# An antibody Fv against a Streptomyces acyl carrier protein

The binder covered a surface of a Streptomyces acyl carrier protein made of an exposed loop and the flanks of neighbouring helices. The loop ran from a proline and a pair of glycines into a histidine set between aspartates, while the helical portions mixed charged and nonpolar side chains. All structures and changes in binding described here were predicted by computation, and none was checked by measurement.

Target sequence: MDETAGVTVAPADASGPAEADVVRTVVDALSSTLGVPGGVDAHDDFFELGGNSLLAAQTVALLRRRLGVKVTVRELFTARTAAALAALIGPRVLAARS

Starting design: VH: EVQLVQSGAEVKKPGASVKVSCKASGYTFTYYRMYWVRQAPGQGLEWIGEILASKNLTNFNEKFKSRATLTVDTSTSTAYLELSSLRSEDTAVYYCARMQREAYWGQGTLVTVSS VL: DIQMTQSPSSLSASVGDRVTITCKASQNIDDVLAWFQQKPGKAPKGLIYSAKNLESGVPSRFSGSGSGTDFTLTISSLQPEDFATYYCQQRLSPPFTFGQGTKVEIK

Structure prediction before any mutation:
Amino acid sequence: MDETAGVTVAPADASGPAEADVVRTVVDALSSTLGVPGGVDAHDDFFELGGNSLLAAQTVALLRRRLGVKVTVRELFTARTAAALAALIGPRVLAARS
Amino acid sequence: EVQLVQSGAEVKKPGASVKVSCKASGYTFTYYRMYWVRQAPGQGLEWIGEILASKNLTNFNEKFKSRATLTVDTSTSTAYLELSSLRSEDTAVYYCARMQREAYWGQGTLVTVSS
Amino acid sequence: DIQMTQSPSSLSASVGDRVTITCKASQNIDDVLAWFQQKPGKAPKGLIYSAKNLESGVPSRFSGSGSGTDFTLTISSLQPEDFATYYCQQRLSPPFTFGQGTKVEIK
């Protein structure tokens, strides 16, 4: 379980503790579904790690449950990395927790 | 207990290559990536690159990308750094490390490059 | 490349002092920052990962704080064995750069 500064929403802030929590959550989900128990890095490419549509669906399902927001396979494919996906969905997570 | 044991000190001439080994024990070698970091005498730490053995996936600091090769031998749980076209400024202690969360460092390998 | 700038470059302090070392990233690195201690002639030793998480076996007088670009390592009551150089490292985006180090000397 990742440790984070907490789950709070800052109306005008696109970065901060909530984004850090999202990055770690995405990293953990990818690590689990891609079979890297030691952890993937936030910049690792999903497809280079052996990702495919099945693993993407599993990852997205984990993220929807853990973060409580919409996340799609298409967004994971487009983002390719945990860092990019977290940046994309972070505002949704912040808004949902307000 | 996690341990990283590195090969011994090397003395090289400019233009040569060096290959440093790092034998891992105390964990499942293929589950974690191995980082390589160097430290010139009296200087700070510099990341060279990393390798994830299970995926044969590498990333490099662009500064070293043309001269550095990272490999693993999973049968012996050993990682290797090879640095070619050595120059005097490559004189440094070279470390392997596992540092996803808690960090474990090898003891370091001094590589001296001199005429 | 993300630059990591530590302050101060060196300091002298007495046993029992509270010591604060700062690390500033040139761009947002979330909390993907680690702190290391290195004594002369030795390999670095991990202290803190993910900005705030104390590694196992590290004395509780060490703590980390911060996120985004500004980070702090605090030693609440400096001990003689804390004479060392301290480094921060970001691991969000390669190259995974280190700060230049902070040398802590015991008076």

Numbering is sequential along each chain rather than by an antibody convention. Binder residues are prefixed VH or VL, and unprefixed residues belong to the target.

In the starting model, VH lay along the loop from P37 to D44 and reached L49. VL met the same loop at H43 and extended to the helix carrying A20 and R24, where VL D31 formed a salt bridge with R24. Each mutant was built on the best design available at that point, called the reference, and compared with it.

## 1. VL P94L

As a result of VL P94L, predicted affinity toward the target increased. The proline, in CDR-L3, had packed against H43, and the leucine did the same. Leucine is longer and more flexible and may have fitted the imidazole ring more closely, although the unchanged pattern of contacts did not establish a cause. The mutant became the reference.

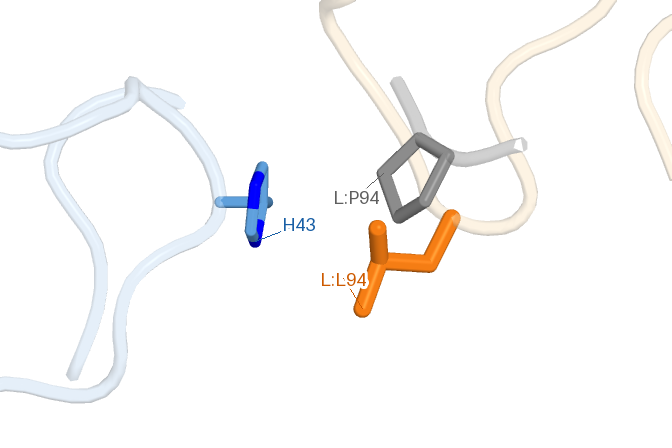
VL P94L beside target H43, with the old side chain in gray, the new one in orange and the target's residues in blue. Only one of the repeated predictions is pictured each time, with dashes for its possible hydrogen bonds; the discussion ignores those that don't recur across predictions.

## 2. VL D30Y

The interaction made by the VL D30Y mutant was predicted to be stronger than that of the reference. The aspartate, in CDR-L1, had rested against V23, and in the starting model it lay close to the like-charged E19. Tyrosine spread across E19, A20 and V23, and VL V32 and VL L92 also came to pack on V23. The gain probably reflected both the removal of a negative charge near a glutamate and better cover of a small nonpolar patch. The mutation was carried forward.

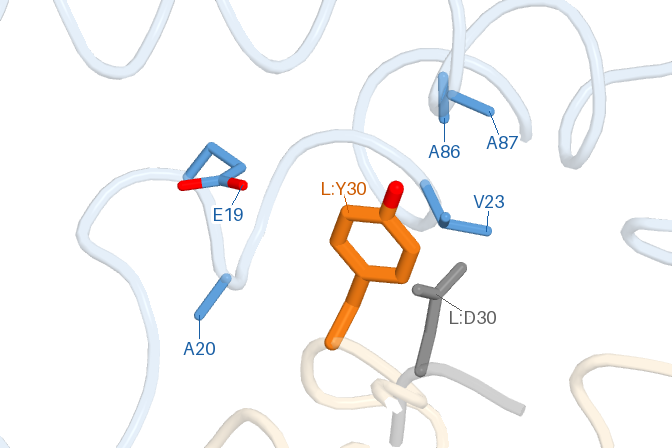
VL D30Y with target E19, A20, V23, A86 and A87.

## 3. VH R33Y

With VH R33Y in place, the binder was predicted to perform far worse than the reference. The arginine, in CDR-H1, had packed on D41 and formed salt bridges with D41 and D44. The mutant could not be placed reliably on the target, so no new contacts could be assigned. Tyrosine offered no charge to pair with the aspartates, and its introduction may also have left their repulsion of the nearby VH E50 uncompensated. The arginine was retained.

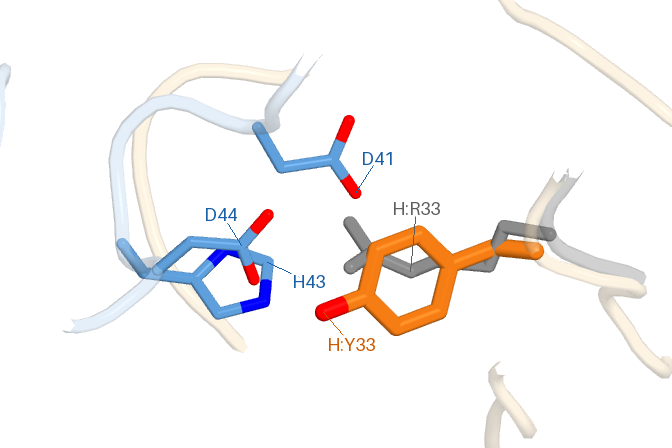
VH R33Y laid onto the earlier design's pose, with target D41, H43 and D44.

## 4. VL L92F

After VL L92F, computed affinity neither rose nor fell appreciably. Leucine and phenylalanine at this CDR-L3 position both packed against V23 and A83. Elsewhere, VH K55 gained a hydrogen bond to the backbone of L49, without a net benefit. The nonpolar patch seemed to accept an aliphatic or an aromatic partner equally well, and the reference was unchanged.

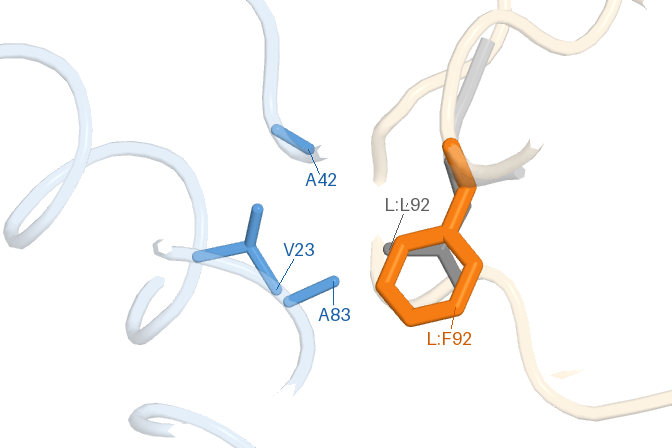
VL L92F with target V23, A42 and A83.

## 5. VL S50N

The VL S50N mutant kept about the same predicted binding strength as the reference. Serine in CDR-L2 had only grazed R24, and asparagine came no closer to engaging it. Packing of VH Q100 on G38 and of VL L92 on V23 was lost at no evident cost. Exchanging small polar residues at the rim apparently mattered little, and the serine stayed.

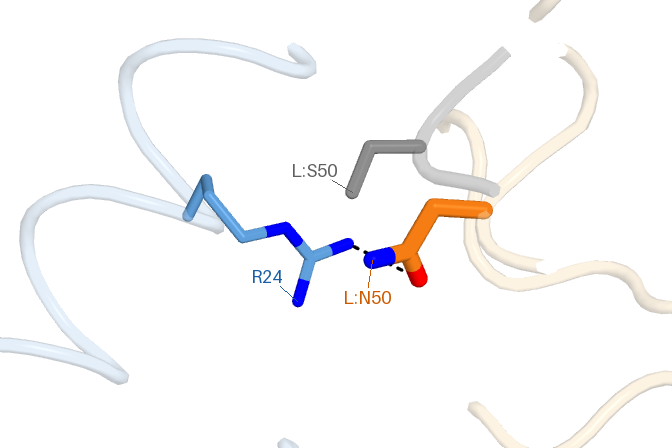
VL S50N beside target R24.

## 6. VH N59L

Carrying VH N59L, the binder appeared in the model to underperform the reference. The asparagine, in CDR-H2, had made only marginal contact with H43, and the leucine merely brushed H43 and D44. The hydrogen bond from VH E50 to H43 disappeared, as did the packing of VL V32 and VL L92 on V23. A branched nonpolar side chain may have disturbed the polar network around H43 while burying little in return. The mutation was discarded.

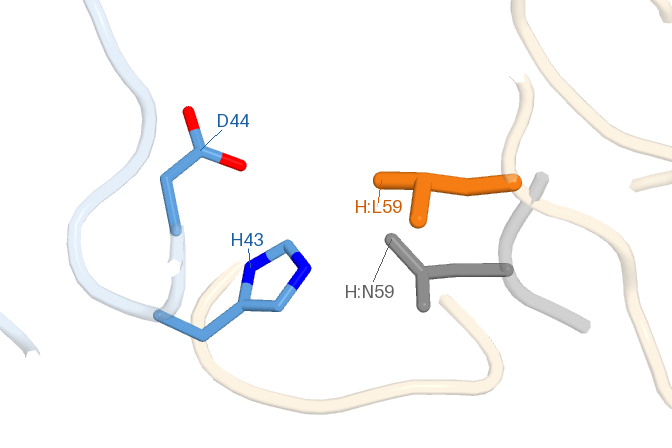
VH N59L with target H43 and D44.

## 7. VH Y32W and VL Y30A

As a result of VH Y32W and VL Y30A together, predicted affinity decreased. In CDR-H1, the tyrosine had packed on G38, whereas tryptophan scarcely reached it. In VL, alanine gave up the tyrosine's packing on E19, A20 and V23 and kept only glancing contact with A18 and V23. The mutant also lost the packing of VH Q100 on G38 and of VL V32 on V23, along with a salt bridge between VH R101 and D28.

Poorer cover of the helix was consistent with the earlier gain from VL D30Y, but the loss could not be apportioned between the mutations. Neither was kept.

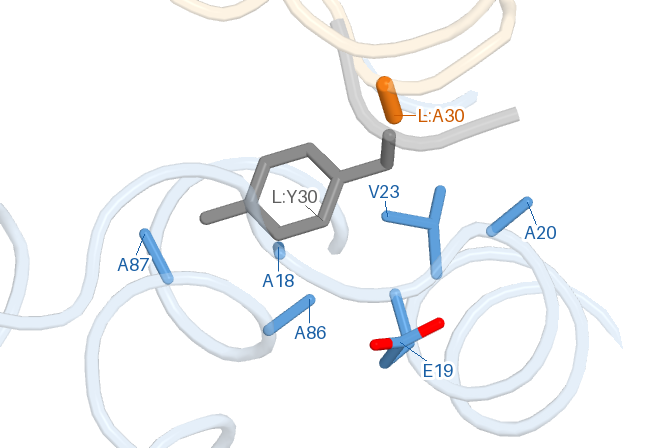
VL Y30A with target A18, E19, A20, V23, A86 and A87.

## 8. VH R33N and VL L92H

The interaction made by the mutant combining VH R33N and VL L92H was predicted to be far weaker than that of the reference. No dependable binding pose emerged. Asparagine removed the charge that had paired with D41 and D44, and histidine put a polar ring where leucine had packed on V23 and A83. Since VH R33Y alone had produced a similar result, loss of the charge was a plausible cause, though a contribution from the histidine could not be excluded. The reference stood.

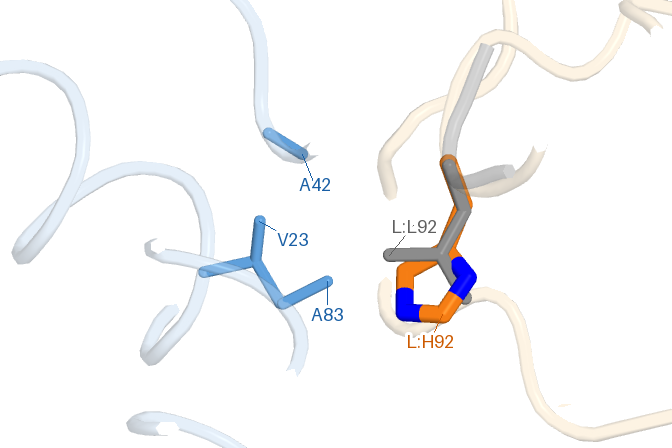
VL L92H laid onto the earlier design's pose, with target V23, A42 and A83.

## 9. VH L57I

With VH L57I in place, the binder was expected to match the reference. The leucine, in CDR-H2, had lightly touched E48, while the isoleucine packed against L49. The isomers are similar in size and hydrophobicity, and shifting the contact to the adjacent residue apparently brought no net advantage. Leucine was retained.

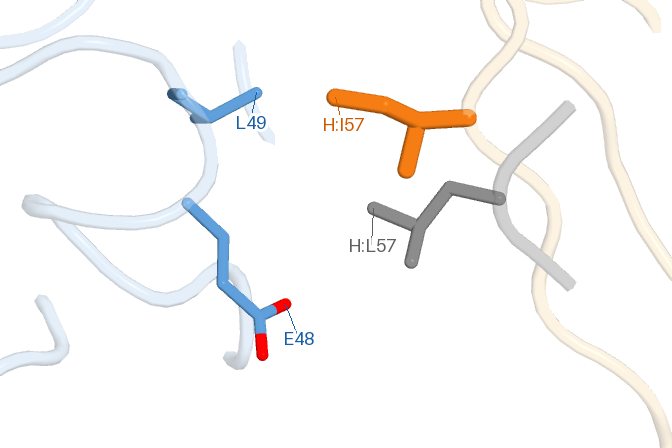
VH L57I with target E48 and L49.

## 10. VH R33K and VH N56G

Following VH R33K and VH N56G, the binder gained predicted affinity. Lysine preserved the salt bridges with D41 and D44 and added a hydrogen bond to H43, although it lacked the arginine's packing on D41. Position 56, in CDR-H2, made no persistent contact with the target as either asparagine or glycine. VH Q100 no longer packed on G38.

The compact ammonium group may have suited the space among D41, H43 and D44, or glycine may have eased the conformation of CDR-H2. Neither mutation was tested alone, so the gain belonged to the pair. Both entered the reference.

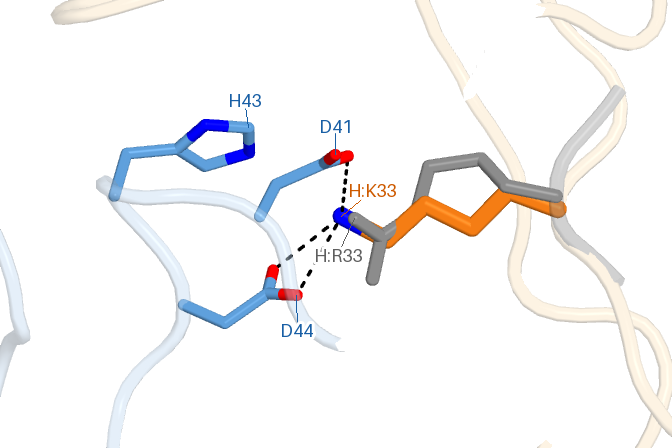
VH R33K with target D41, H43 and D44.

## 11. VH Y32R

The modelled interaction of the VH Y32R mutant lost strength against the reference. Arginine packed on G38, as tyrosine had, and added a hydrogen bond to its backbone. VH K33 gained packing on D41, and VH Q100 on G39 and D41. However, the backbone hydrogen bond between VH Y31 and G38 was lost, together with the VH K33 bond to H43 and the packing of VH L57 on E48. The long, charged side chain may have unsettled the fit of CDR-H1, so that the new contacts did not repay those displaced. Tyrosine remained.

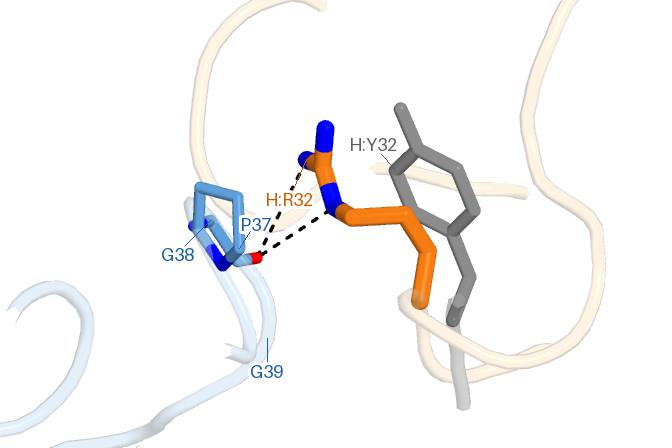
VH Y32R with target P37, G38 and G39.

## 12. VH Y31D and VH K55M

With VH Y31D and VH K55M in place, the binder was computed to be on a par with the reference. Aspartate in CDR-H1 kept the tyrosine's packing on P37 and its backbone hydrogen bond with G38, a bond that needs no particular side chain. Methionine in CDR-H2 packed on L49 as lysine had, suggesting that the aliphatic part of the side chain sufficed. VL F96 gained packing on D41, and VH K33 lost its bond to H43. Neither mutation was adopted.

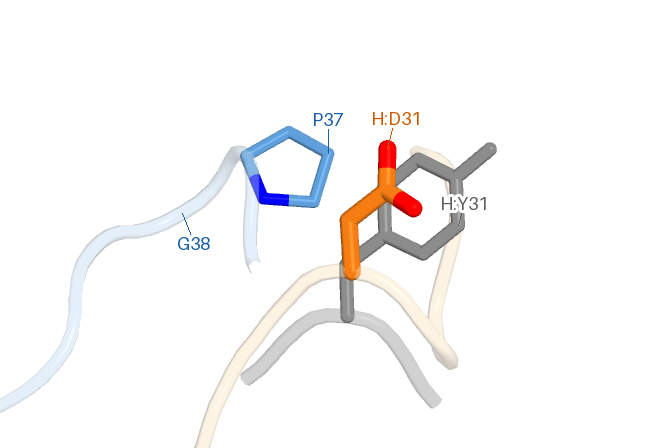
VH Y31D with target P37 and G38.

## 13. VH Y32N and VH N59G

The combination of VH Y32N and VH N59G left predicted affinity essentially unchanged. Asparagine still packed on G38, while glycine gave up the faint contact with H43. New backbone hydrogen bonds joined VH Y31 to G39 and VH K33 to G38, and VH K33 also packed on G39. Hydrogen bonds from VH K33 to H43 and from VH Q100 to the G39 backbone were lost.

Unless the mutations offset each other, VH position 32 did not require an aromatic ring. The tolerance of glycine also suggested that VH N59L had suffered from the added leucine rather than the missing amide. The reference was kept.

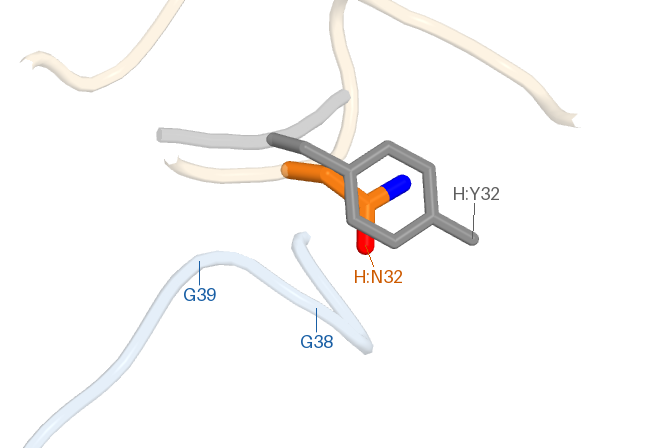
VH Y32N with target G38 and G39.

## 14. VL L94Y

The VL L94Y mutant was predicted to bind far more weakly than the reference. Tyrosine still packed on H43 and added a hydrogen bond to D44, but the binder shifted on the target. VH K33 and VH E50 both lost their hydrogen bonds to H43, and VH L57 moved from E48 to L49. VH K55 gained a bond to the L49 backbone, and VH Q100 regained its packing on G38. A site that accommodated proline and favored leucine was probably too tight for the phenol ring. Leucine was retained.

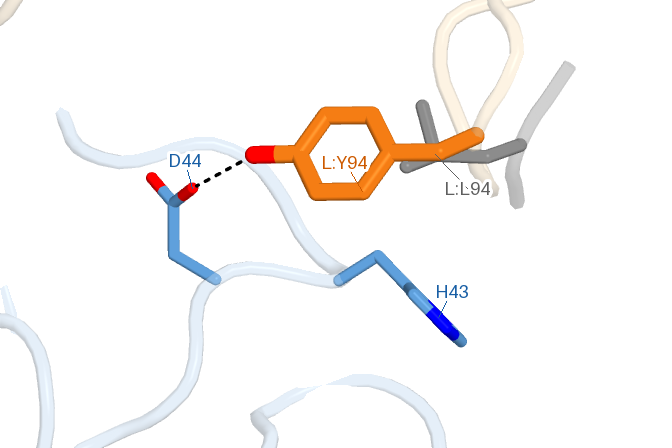
VL L94Y with target H43 and D44.

## 15. VH R101S

With VH R101S in place, the binder appeared in the prediction to equal the reference. The arginine, in CDR-H3, had only skimmed D28, and serine made no lasting contact with the target. The salt bridge seen in an earlier reference was probably intermittent and exposed, and so contributed little. The mutation was not carried forward.

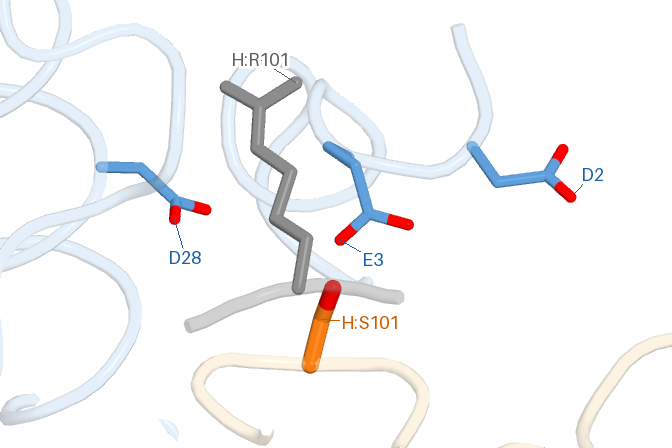
VH R101S with target D2, E3 and D28.

## The best design and what the target favored

The best design was the mutant from trial 10, carrying VL P94L, VL D30Y, VH R33K and VH N56G. It was predicted to bind far better than the starting design, and its interface was modelled with confidence.

Final design: VH: EVQLVQSGAEVKKPGASVKVSCKASGYTFTYYKMYWVRQAPGQGLEWIGEILASKGLTNFNEKFKSRATLTVDTSTSTAYLELSSLRSEDTAVYYCARMQREAYWGQGTLVTVSS VL: DIQMTQSPSSLSASVGDRVTITCKASQNIYDVLAWFQQKPGKAPKGLIYSAKNLESGVPSRFSGSGSGTDFTLTISSLQPEDFATYYCQQRLSLPFTFGQGTKVEIK

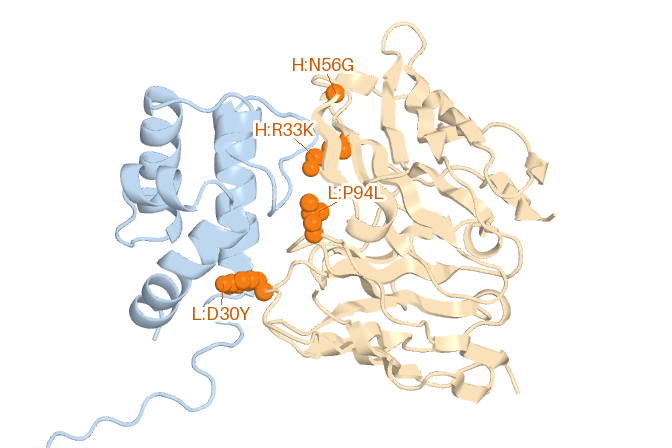
The final complex, with the target in pale blue, the binder in pale orange and the side chains that differ from the start as orange spheres.

Above all, the predictions favored a positive charge at VH position 33, facing D41 and D44. Arginine and lysine both served, the latter alongside VH G56, whereas both mutants with a neutral residue there lacked a reliable pose. Around this charge, VH Y35 hydrogen-bonded to D41 and VH E50 to H43. The histidine was also flanked by VL F96 and VL position 94, where a medium-sized aliphatic side chain was preferred.

On the helical side, the models favored broad packing around V23, with tyrosine at VL position 30, valine at VL 32 and leucine or phenylalanine at VL 92, beside the salt bridge from VL D31 to R24. The stretch from P37 to G39 was held through backbone hydrogen bonds from VH Y31 and VH Q100 and packing from VH Y32. VH positions 31, 55, 57 and 101 and VL position 50 tolerated the substitutions tried without gaining from them.

The predictions argued against an acidic residue near E19, arginine at VH 32, leucine at VH 59 and tyrosine at VL 94. An added hydrogen bond did not improve predicted binding when it came at the expense of the existing network around H43.